# Replacements in a minibinder against a Parabacteroides nucleotidyltransferase family protein

Target sequence: MYIQQAIRKDVNRFTTICREHGIKTLYAFGSSVTDQFNPETSDIDLLVEMEDMEPMERGEKLLSLWDKLEAFFHRKVDLLTQKATTNPFLLQSINVTKLLLYDNQRKKVLI

Starting 77-residue binder: MDDEIEEMLREVKREYGDQYPDLVKLFIRLVKFYYRLKNKGNDDGADEILEMISSIIPKAPPRLREELIKIKKKMLQ

Predicted starting complex, target first:
Amino acid sequence: MYIQQAIRKDVNRFTTICREHGIKTLYAFGSSVTDQFNPETSDIDLLVEMEDMEPMERGEKLLSLWDKLEAFFHRKVDLLTQKATTNPFLLQSINVTKLLLYDNQRKKVLI
Amino acid sequence: MDDEIEEMLREVKREYGDQYPDLVKLFIRLVKFYYRLKNKGNDDGADEILEMISSIIPKAPPRLREELIKIKKKMLQ
Repeated sequence: MYIQQAIRKDVNRFTTICREHGIKTLYAFGSSVTDQFNPETSDIDLLVEMEDMEPMERGEKLLSLWDKLEAFFHRKVDLLTQKATTNPFLLQSINVTKLLLYDNQRKKVLI
Repeated sequence: MDDEIEEMLREVKREYGDQYPDLVKLFIRLVKFYYRLKNKGNDDGADEILEMISSIIPKAPPRLREELIKIKKKMLQ
């Protein structure tokens, strides 16, 4: 799976990015975690939940995180953000494929 | 995203982008992100971005603040 192998090449850098940006969890989902991923053309679909912080700071960190993730993977990242989702169609689509990449309670990359 | 909002963002960048580069860049990027999340059906995520956008407005200088308020009002139509 491309996303796991890309992270494993530089786990320390990926972990630092996640720790520095005040996130609770980071998931990959959709084609990013399936056999349909094309290393040459595919975007990476990520879902982030941010920790509680002042909204302006949260916005600054979210956009910085987005930039750092695109730099880490060398490709476009489709980033969704959510404290909790109530959209059942989006939630179902994500839950079928989602893969936990980082969990702040465990303070490490989980792959 | 509404063509009118795109034009309003271009005007804010043209008029204030050199004087307040970090604030203007943050605001513009968050507005674009809001619409990307709306287009993906992530309404809860878009609401979170709207909170971030709203927190920027009172920190802007008065003349810029008035323009950001207009943009937010248009977004909520």

All structures and binding effects described here were computed, not measured in a laboratory.

## Variant 1

Phe33His replaced a binder helix 2 ring lying against target Leu62, Trp66 and Leu79; Asn42Asp altered a loop residue touching Leu90 and hydrogen-bonding to Thr81's backbone. Predicted interaction was strongly disfavoured relative to the starting design. No reliable pose emerged, perhaps because both sites disliked added polarity.

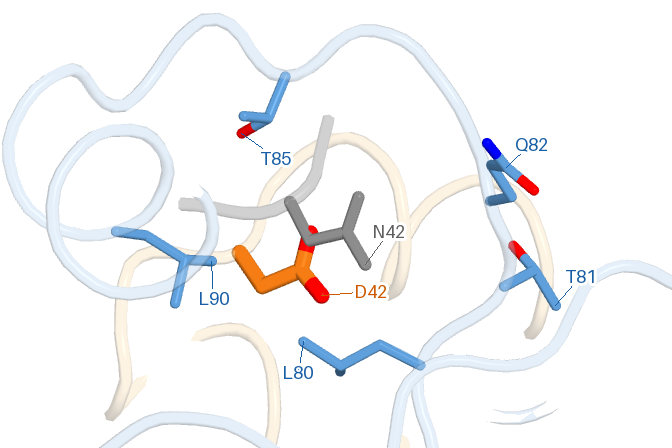
Asn42Asp (old side chain gray, new orange) near target Leu80, Thr81 and Leu90 (blue). Throughout, dashed lines are the polar contacts of just the one model drawn; the text follows the consensus of the predictions, so the two can differ.

## Variant 2

Arg29His, in helix 2, removed an arginine touching target Leu63 and paired with Asp67; Glu48Phe, in helix 3, removed the partner of target Arg58 and Thr81. Against the starting design, computed binding was sharply worse. Docking became uncertain, plausibly because neither salt bridge could survive.

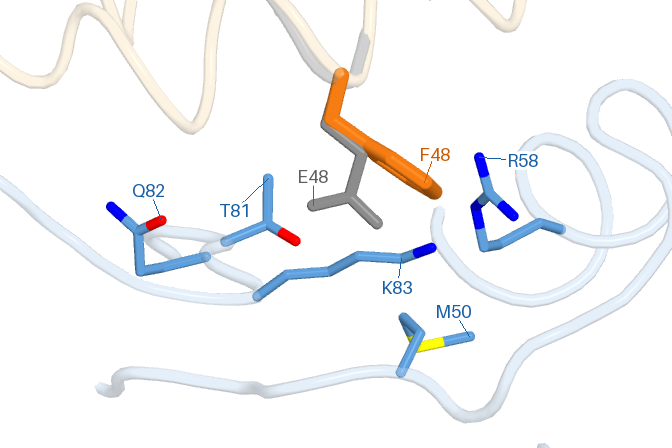
Glu48Phe, overlaid on the earlier pose, near target Arg58 and Thr81.

## Variant 3

Lys25Thr changed a helix 2 residue without steady target contact; Ser55Gly removed a helix 3 serine touching target Pro55 and hydrogen-bonding to Met56's backbone. Predicted binding moved upward, making this the current lead. Thr25 stayed uninvolved and Gly55 only grazed the target. Binder Lys59 gained a salt bridge to target Glu54, while Glu48 lost its bond to Thr81. The contacts did not clearly explain the gain.

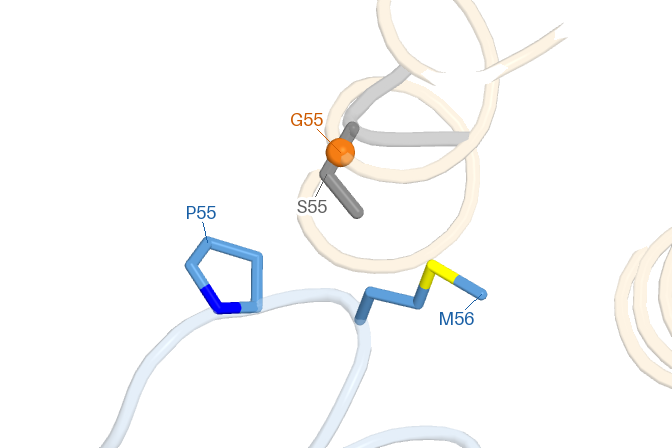
Ser55Gly beside target Pro55 and Met56.

## Variant 4

Leu37Tyr enlarged a helix 2 residue resting on target Leu80; Gly55Val added bulk where glycine skimmed target Glu54, Pro55 and Met56. The predicted outcome was a heavy loss against the current lead. No dependable pose remained, suggesting crowding at either site.

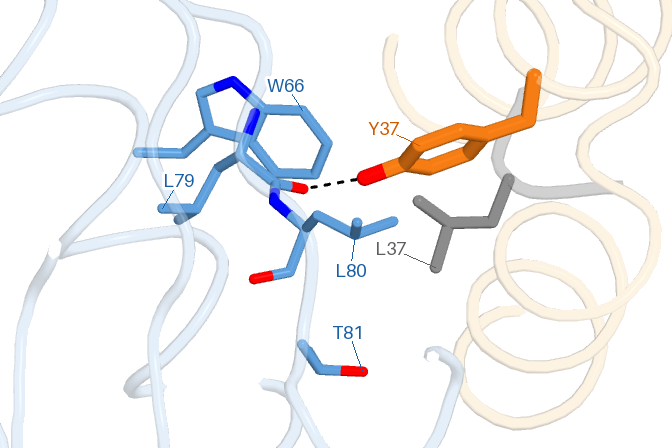
Leu37Tyr near target Trp66, Leu79 and Leu80.

## Variant 5

Leu26Met altered helix 2 against target Met56 and Glu60; Glu51Met removed a helix 3 salt bridge to target Arg58. With both in the binder, predicted affinity fell. Met26 additionally reached Gly59 and Leu63, but Met51 merely brushed Pro55, and the Lys59 bridge disappeared. Extra packing apparently could not offset the lost charge pairs.

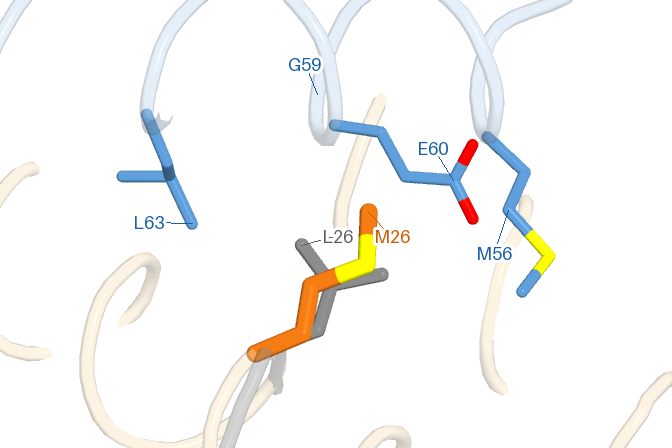
Leu26Met among target Met56, Gly59, Glu60 and Leu63.

## Variant 6

In helix 3, Asp44Ser shortened a residue touching target Thr85 and hydrogen-bonded to Thr86; Ile49Phe enlarged one grazing target Leu62 and Thr81. Together they greatly loosened modelled binding. Ser44 kept a bond to Thr86 and Phe49 met Leu62, but the binder shifted and its Phe33 left Leu62 and Leu79. The new ring may have displaced it.

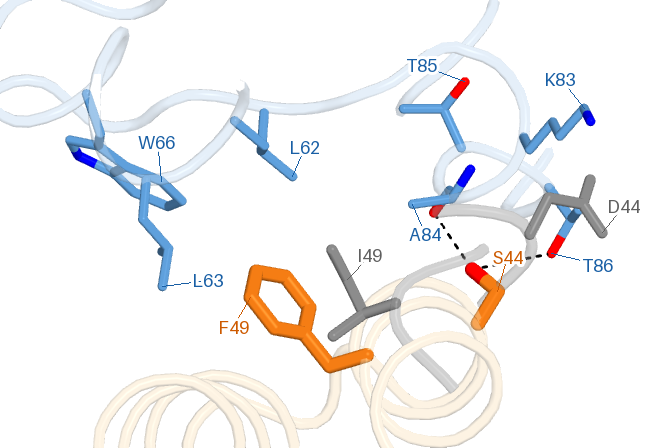
Asp44Ser and Ile49Phe with target Leu62, Trp66, Ala84 and Thr86.

## Variant 7

Leu37Tyr again changed the contact with target Leu80, while Glu48Asn removed the charge paired with target Arg58. Predicted interaction was heavily disfavoured. The complex had no convincing pose; excess bulk or lost charge could have been responsible.

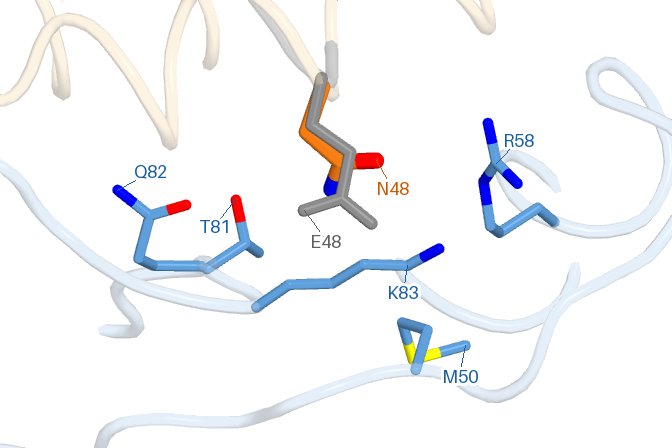
Glu48Asn, overlaid on the earlier pose, near target Arg58 and Thr81.

## Variant 8

Asn42Tyr replaced the loop residue contacting target Leu90 and Thr81's backbone; Ile56Val trimmed a helix 3 contact with target Met56. Computed binding improved, and this became the current lead, retaining Thr25 and Gly55. Tyr42 spread across target Leu80, Ala84, Asn87 and Leu90, and Val56 still met Met56. Binder Glu48 regained Thr81 and touched Lys83, although Phe33 and Leu37 lost some packing. The ring's coverage of a largely nonpolar patch probably helped, but it was never tested alone.

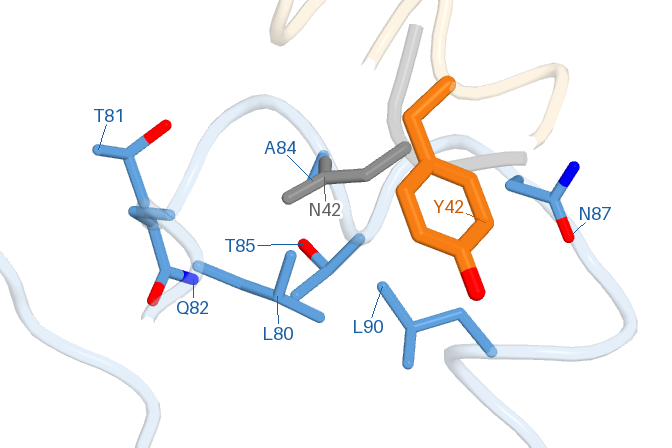
Asn42Tyr with target Leu80, Ala84, Asn87 and Leu90.

## Variant 9

Arg29Tyr removed the partner of target Asp67; Gly45Trp put a large ring where helix 3 skimmed target Thr81, Lys83 and Ala84. Predicted binding dropped steeply below the current lead. No pose was trustworthy, consistent with a lost bridge, a clash, or both.

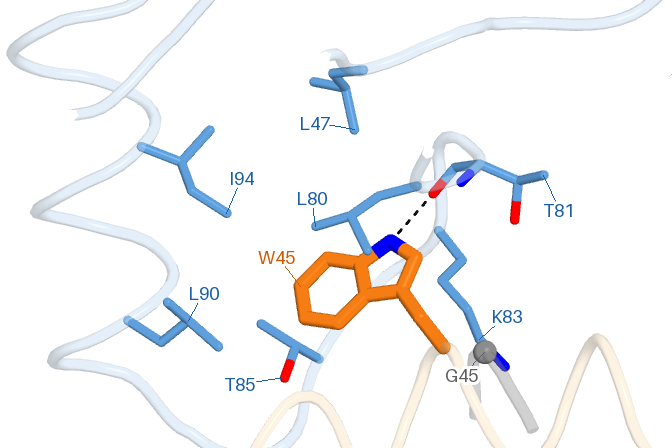
Gly45Trp near target Leu80, Thr81 and Lys83.

## Variant 10

Arg29Asn and Gly45Asp revisited those sites, facing target Leu63 and Asp67, and Thr81, Lys83 and Ala84, respectively. The computed result was a large loss. Asn29 hardly reached Leu63 and formed no bridge. Asp45 touched Leu80 and hydrogen-bonded to Thr81, but binder Arg36 and Gly41 lost their bonds to target Leu79 and Asn87. A side chain here may have disturbed its neighbours.

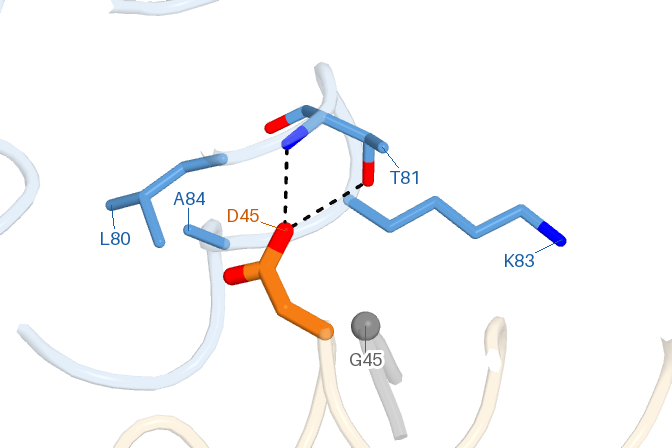
Gly45Asp beside target Leu80, Thr81, Lys83 and Ala84.

## Variant 11

Phe33Leu removed the ring against target Leu62 and Trp66; Glu48Lys reversed the charge beside target Thr81 and Lys83. With these in place, predicted affinity fell sharply. No settled pose appeared. Leucine may have underfilled its site, and lysine may have repelled Lys83.

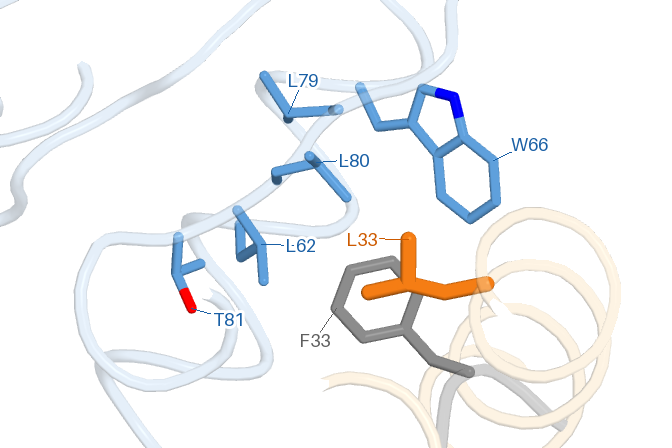
Phe33Leu near target Leu62, Trp66 and Leu79.

## Variant 12

Arg36Tyr replaced a helix 2 arginine that lay on target Trp66, paired with Asp78 and bonded to Leu79's backbone; Tyr42Ser removed the ring covering target Leu80, Ala84, Asn87 and Leu90. The pair greatly weakened modelled binding. Tyr36 only brushed Asp78, and Ser42 bonded to Ala84's backbone. That bond was probably poor compensation for the lost packing and charge.

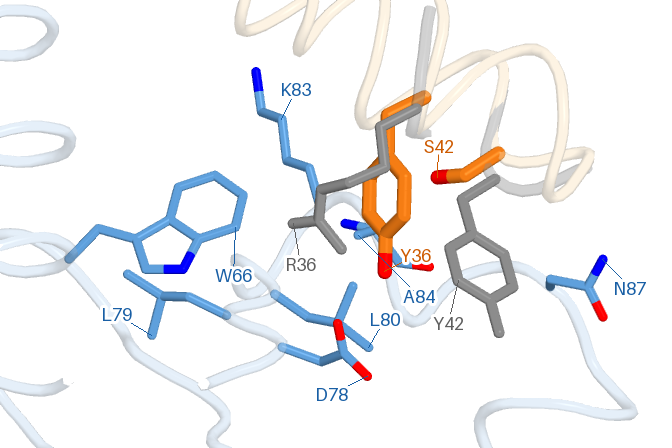
Arg36Tyr and Tyr42Ser with target Trp66, Asp78, Leu80 and Ala84.

## Variant 13

Arg36Tyr again removed the bridge to target Asp78, this time with Gly55Arg, beside target Pro55 and Met56. Predicted interaction was strongly disfavoured. No credible pose remained; as with valine, position 55 may have lacked room.

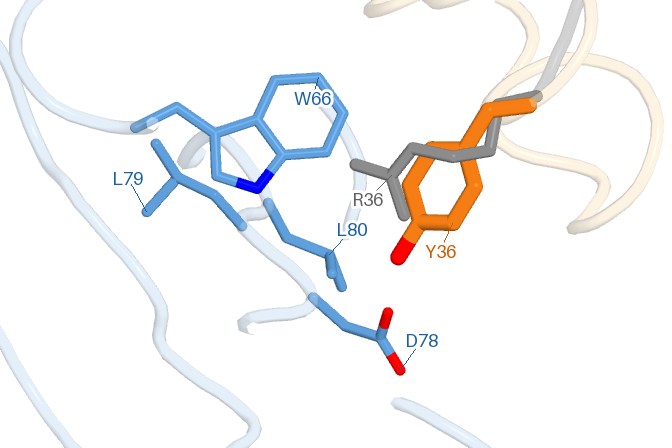
Arg36Tyr near target Trp66, Asp78 and Leu79.

## Variant 14

In helix 3, Ile49Tyr enlarged a residue grazing target Leu62; Met52Val shortened one lying on target Arg58, Gly59 and Leu62. Computed binding was worse than the current lead's. Tyr49 reached Leu62, Trp66, Thr81 and Leu79's backbone, while Val52 withdrew. The binder shifted, separating its Phe33 from Leu62 and Arg36 from Asp78. As in variant 6, a ring at 49 seemed to compete with existing contacts.

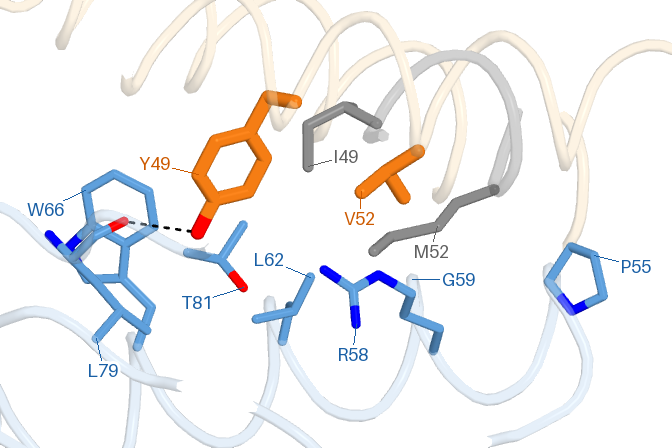
Met52Val and Ile49Tyr with target Arg58, Gly59, Leu62 and Trp66.

## Variant 15

Leu37Val shortened a residue now barely reaching target Leu80; Lys59Tyr changed a helix 3 contact with target Met56. Predicted binding moved downward. Val37 engaged Leu80 and Tyr59 kept Met56, but binder Arg36 and Gly41 lost their bonds to target Leu79 and Asn87. Those indirect losses may have outweighed the packing.

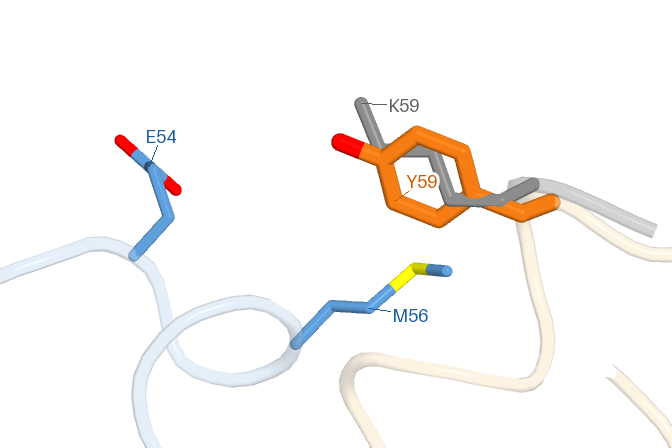
Lys59Tyr near target Glu54 and Met56.

## Variant 16

Arg29Tyr removed the bridge to target Asp67, and Glu48Leu the hydrogen bond to target Thr81. The predicted outcome was a severe loss. Placement became unreliable, perhaps because neither replacement could reproduce those polar interactions.

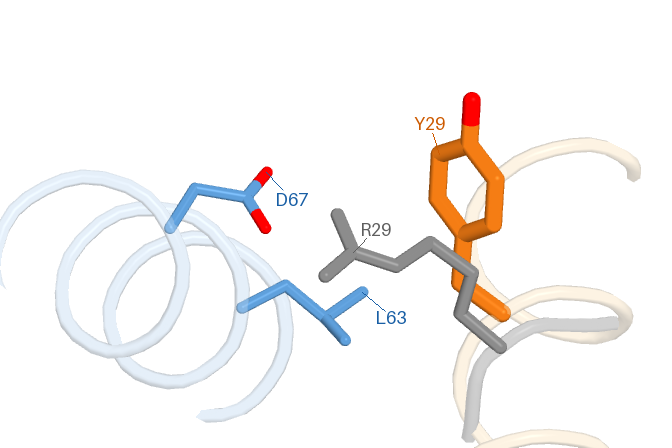
Arg29Tyr near target Leu63 and Asp67.

## Variant 17

Arg29Gln neutralised the partner of target Asp67; Glu51Arg reversed a charge lightly touching target Pro55 and Arg58. With both introduced, predicted affinity plunged. No firm pose was found, plausibly reflecting a lost attraction and a new repulsion from Arg58.

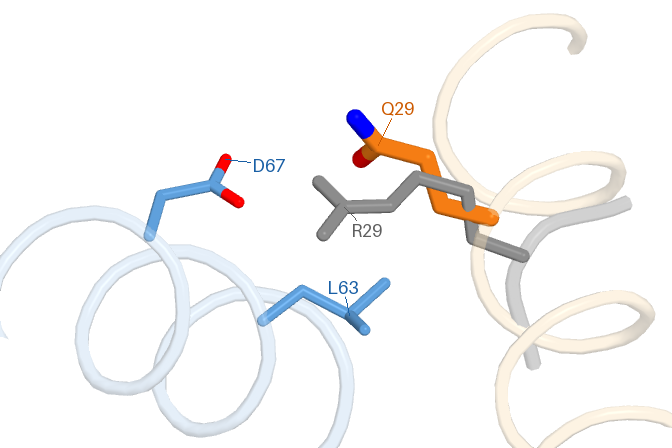
Arg29Gln near target Leu63 and Asp67.

## Variant 18

Arg36Trp replaced the arginine engaging target Trp66, Asp78 and Leu79; Glu48Arg reversed the charge beside target Thr81 and Lys83. Together they greatly loosened modelled binding. The pose was unresolved, possibly because both replacements spoiled the charge match.

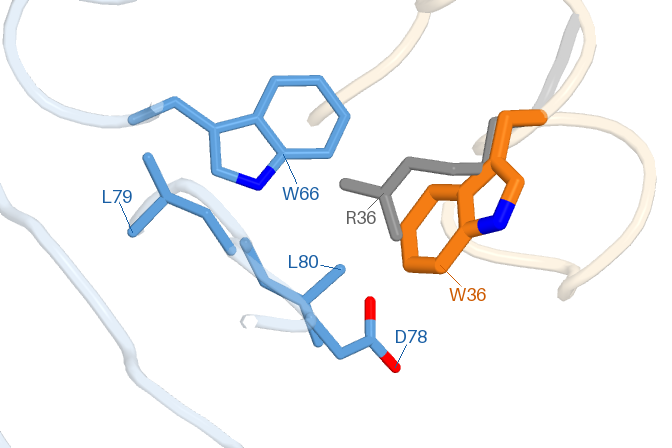
Arg36Trp, overlaid on the earlier pose, near target Trp66 and Asp78.

## The final design and what the target wants

The best design was variant 8, carrying Lys25Thr, Ser55Gly, Asn42Tyr and Ile56Val. Its interface was modelled confidently, and its predicted binding was far better than the starting design's.

Final sequence: MDDEIEEMLREVKREYGDQYPDLVTLFIRLVKFYYRLKNKGYDDGADEILEMISGVIPKAPPRLREELIKIKKKMLQ

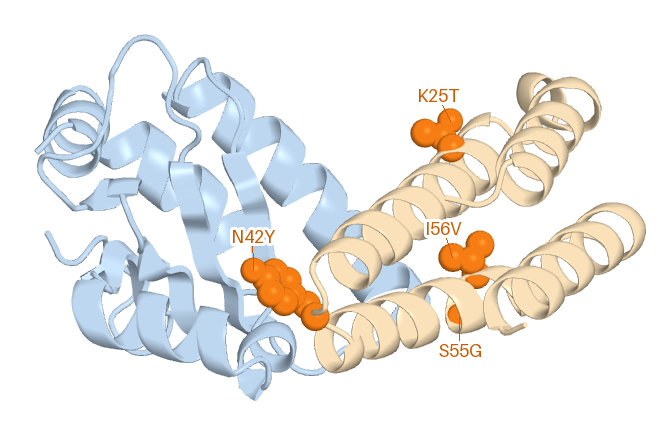
The final complex, with the target pale blue, the binder pale orange and changed side chains as orange spheres.

Because replacements always came in pairs, individual preferences remain inferences. The predictions favoured a hydrophobic centre: binder Leu26, Leu30, Phe33, Met52 and Val56 covering target Met56, Gly59, Leu62, Leu63 and Trp66. In the loop, they favoured an aromatic Tyr42 over target Leu80 and Leu90, with Gly41's backbone bonded to Asn87.

Around that centre, they favoured long, positive side chains, with binder Arg29 meeting target Asp67, and Arg36 and Lys40 meeting Asp78. Acidic binder Asp44 and Glu48 suited target Thr86, Thr81 and Lys83. Every variant that replaced Arg29, Phe33, Arg36 or Glu48 fared far worse in the predictions.

The predictions argued against bulk at binder Gly45 and Gly55, rings at 37 and 49, and positive charge at 48 or 51. Added contacts seemed of little use when they displaced the established ones.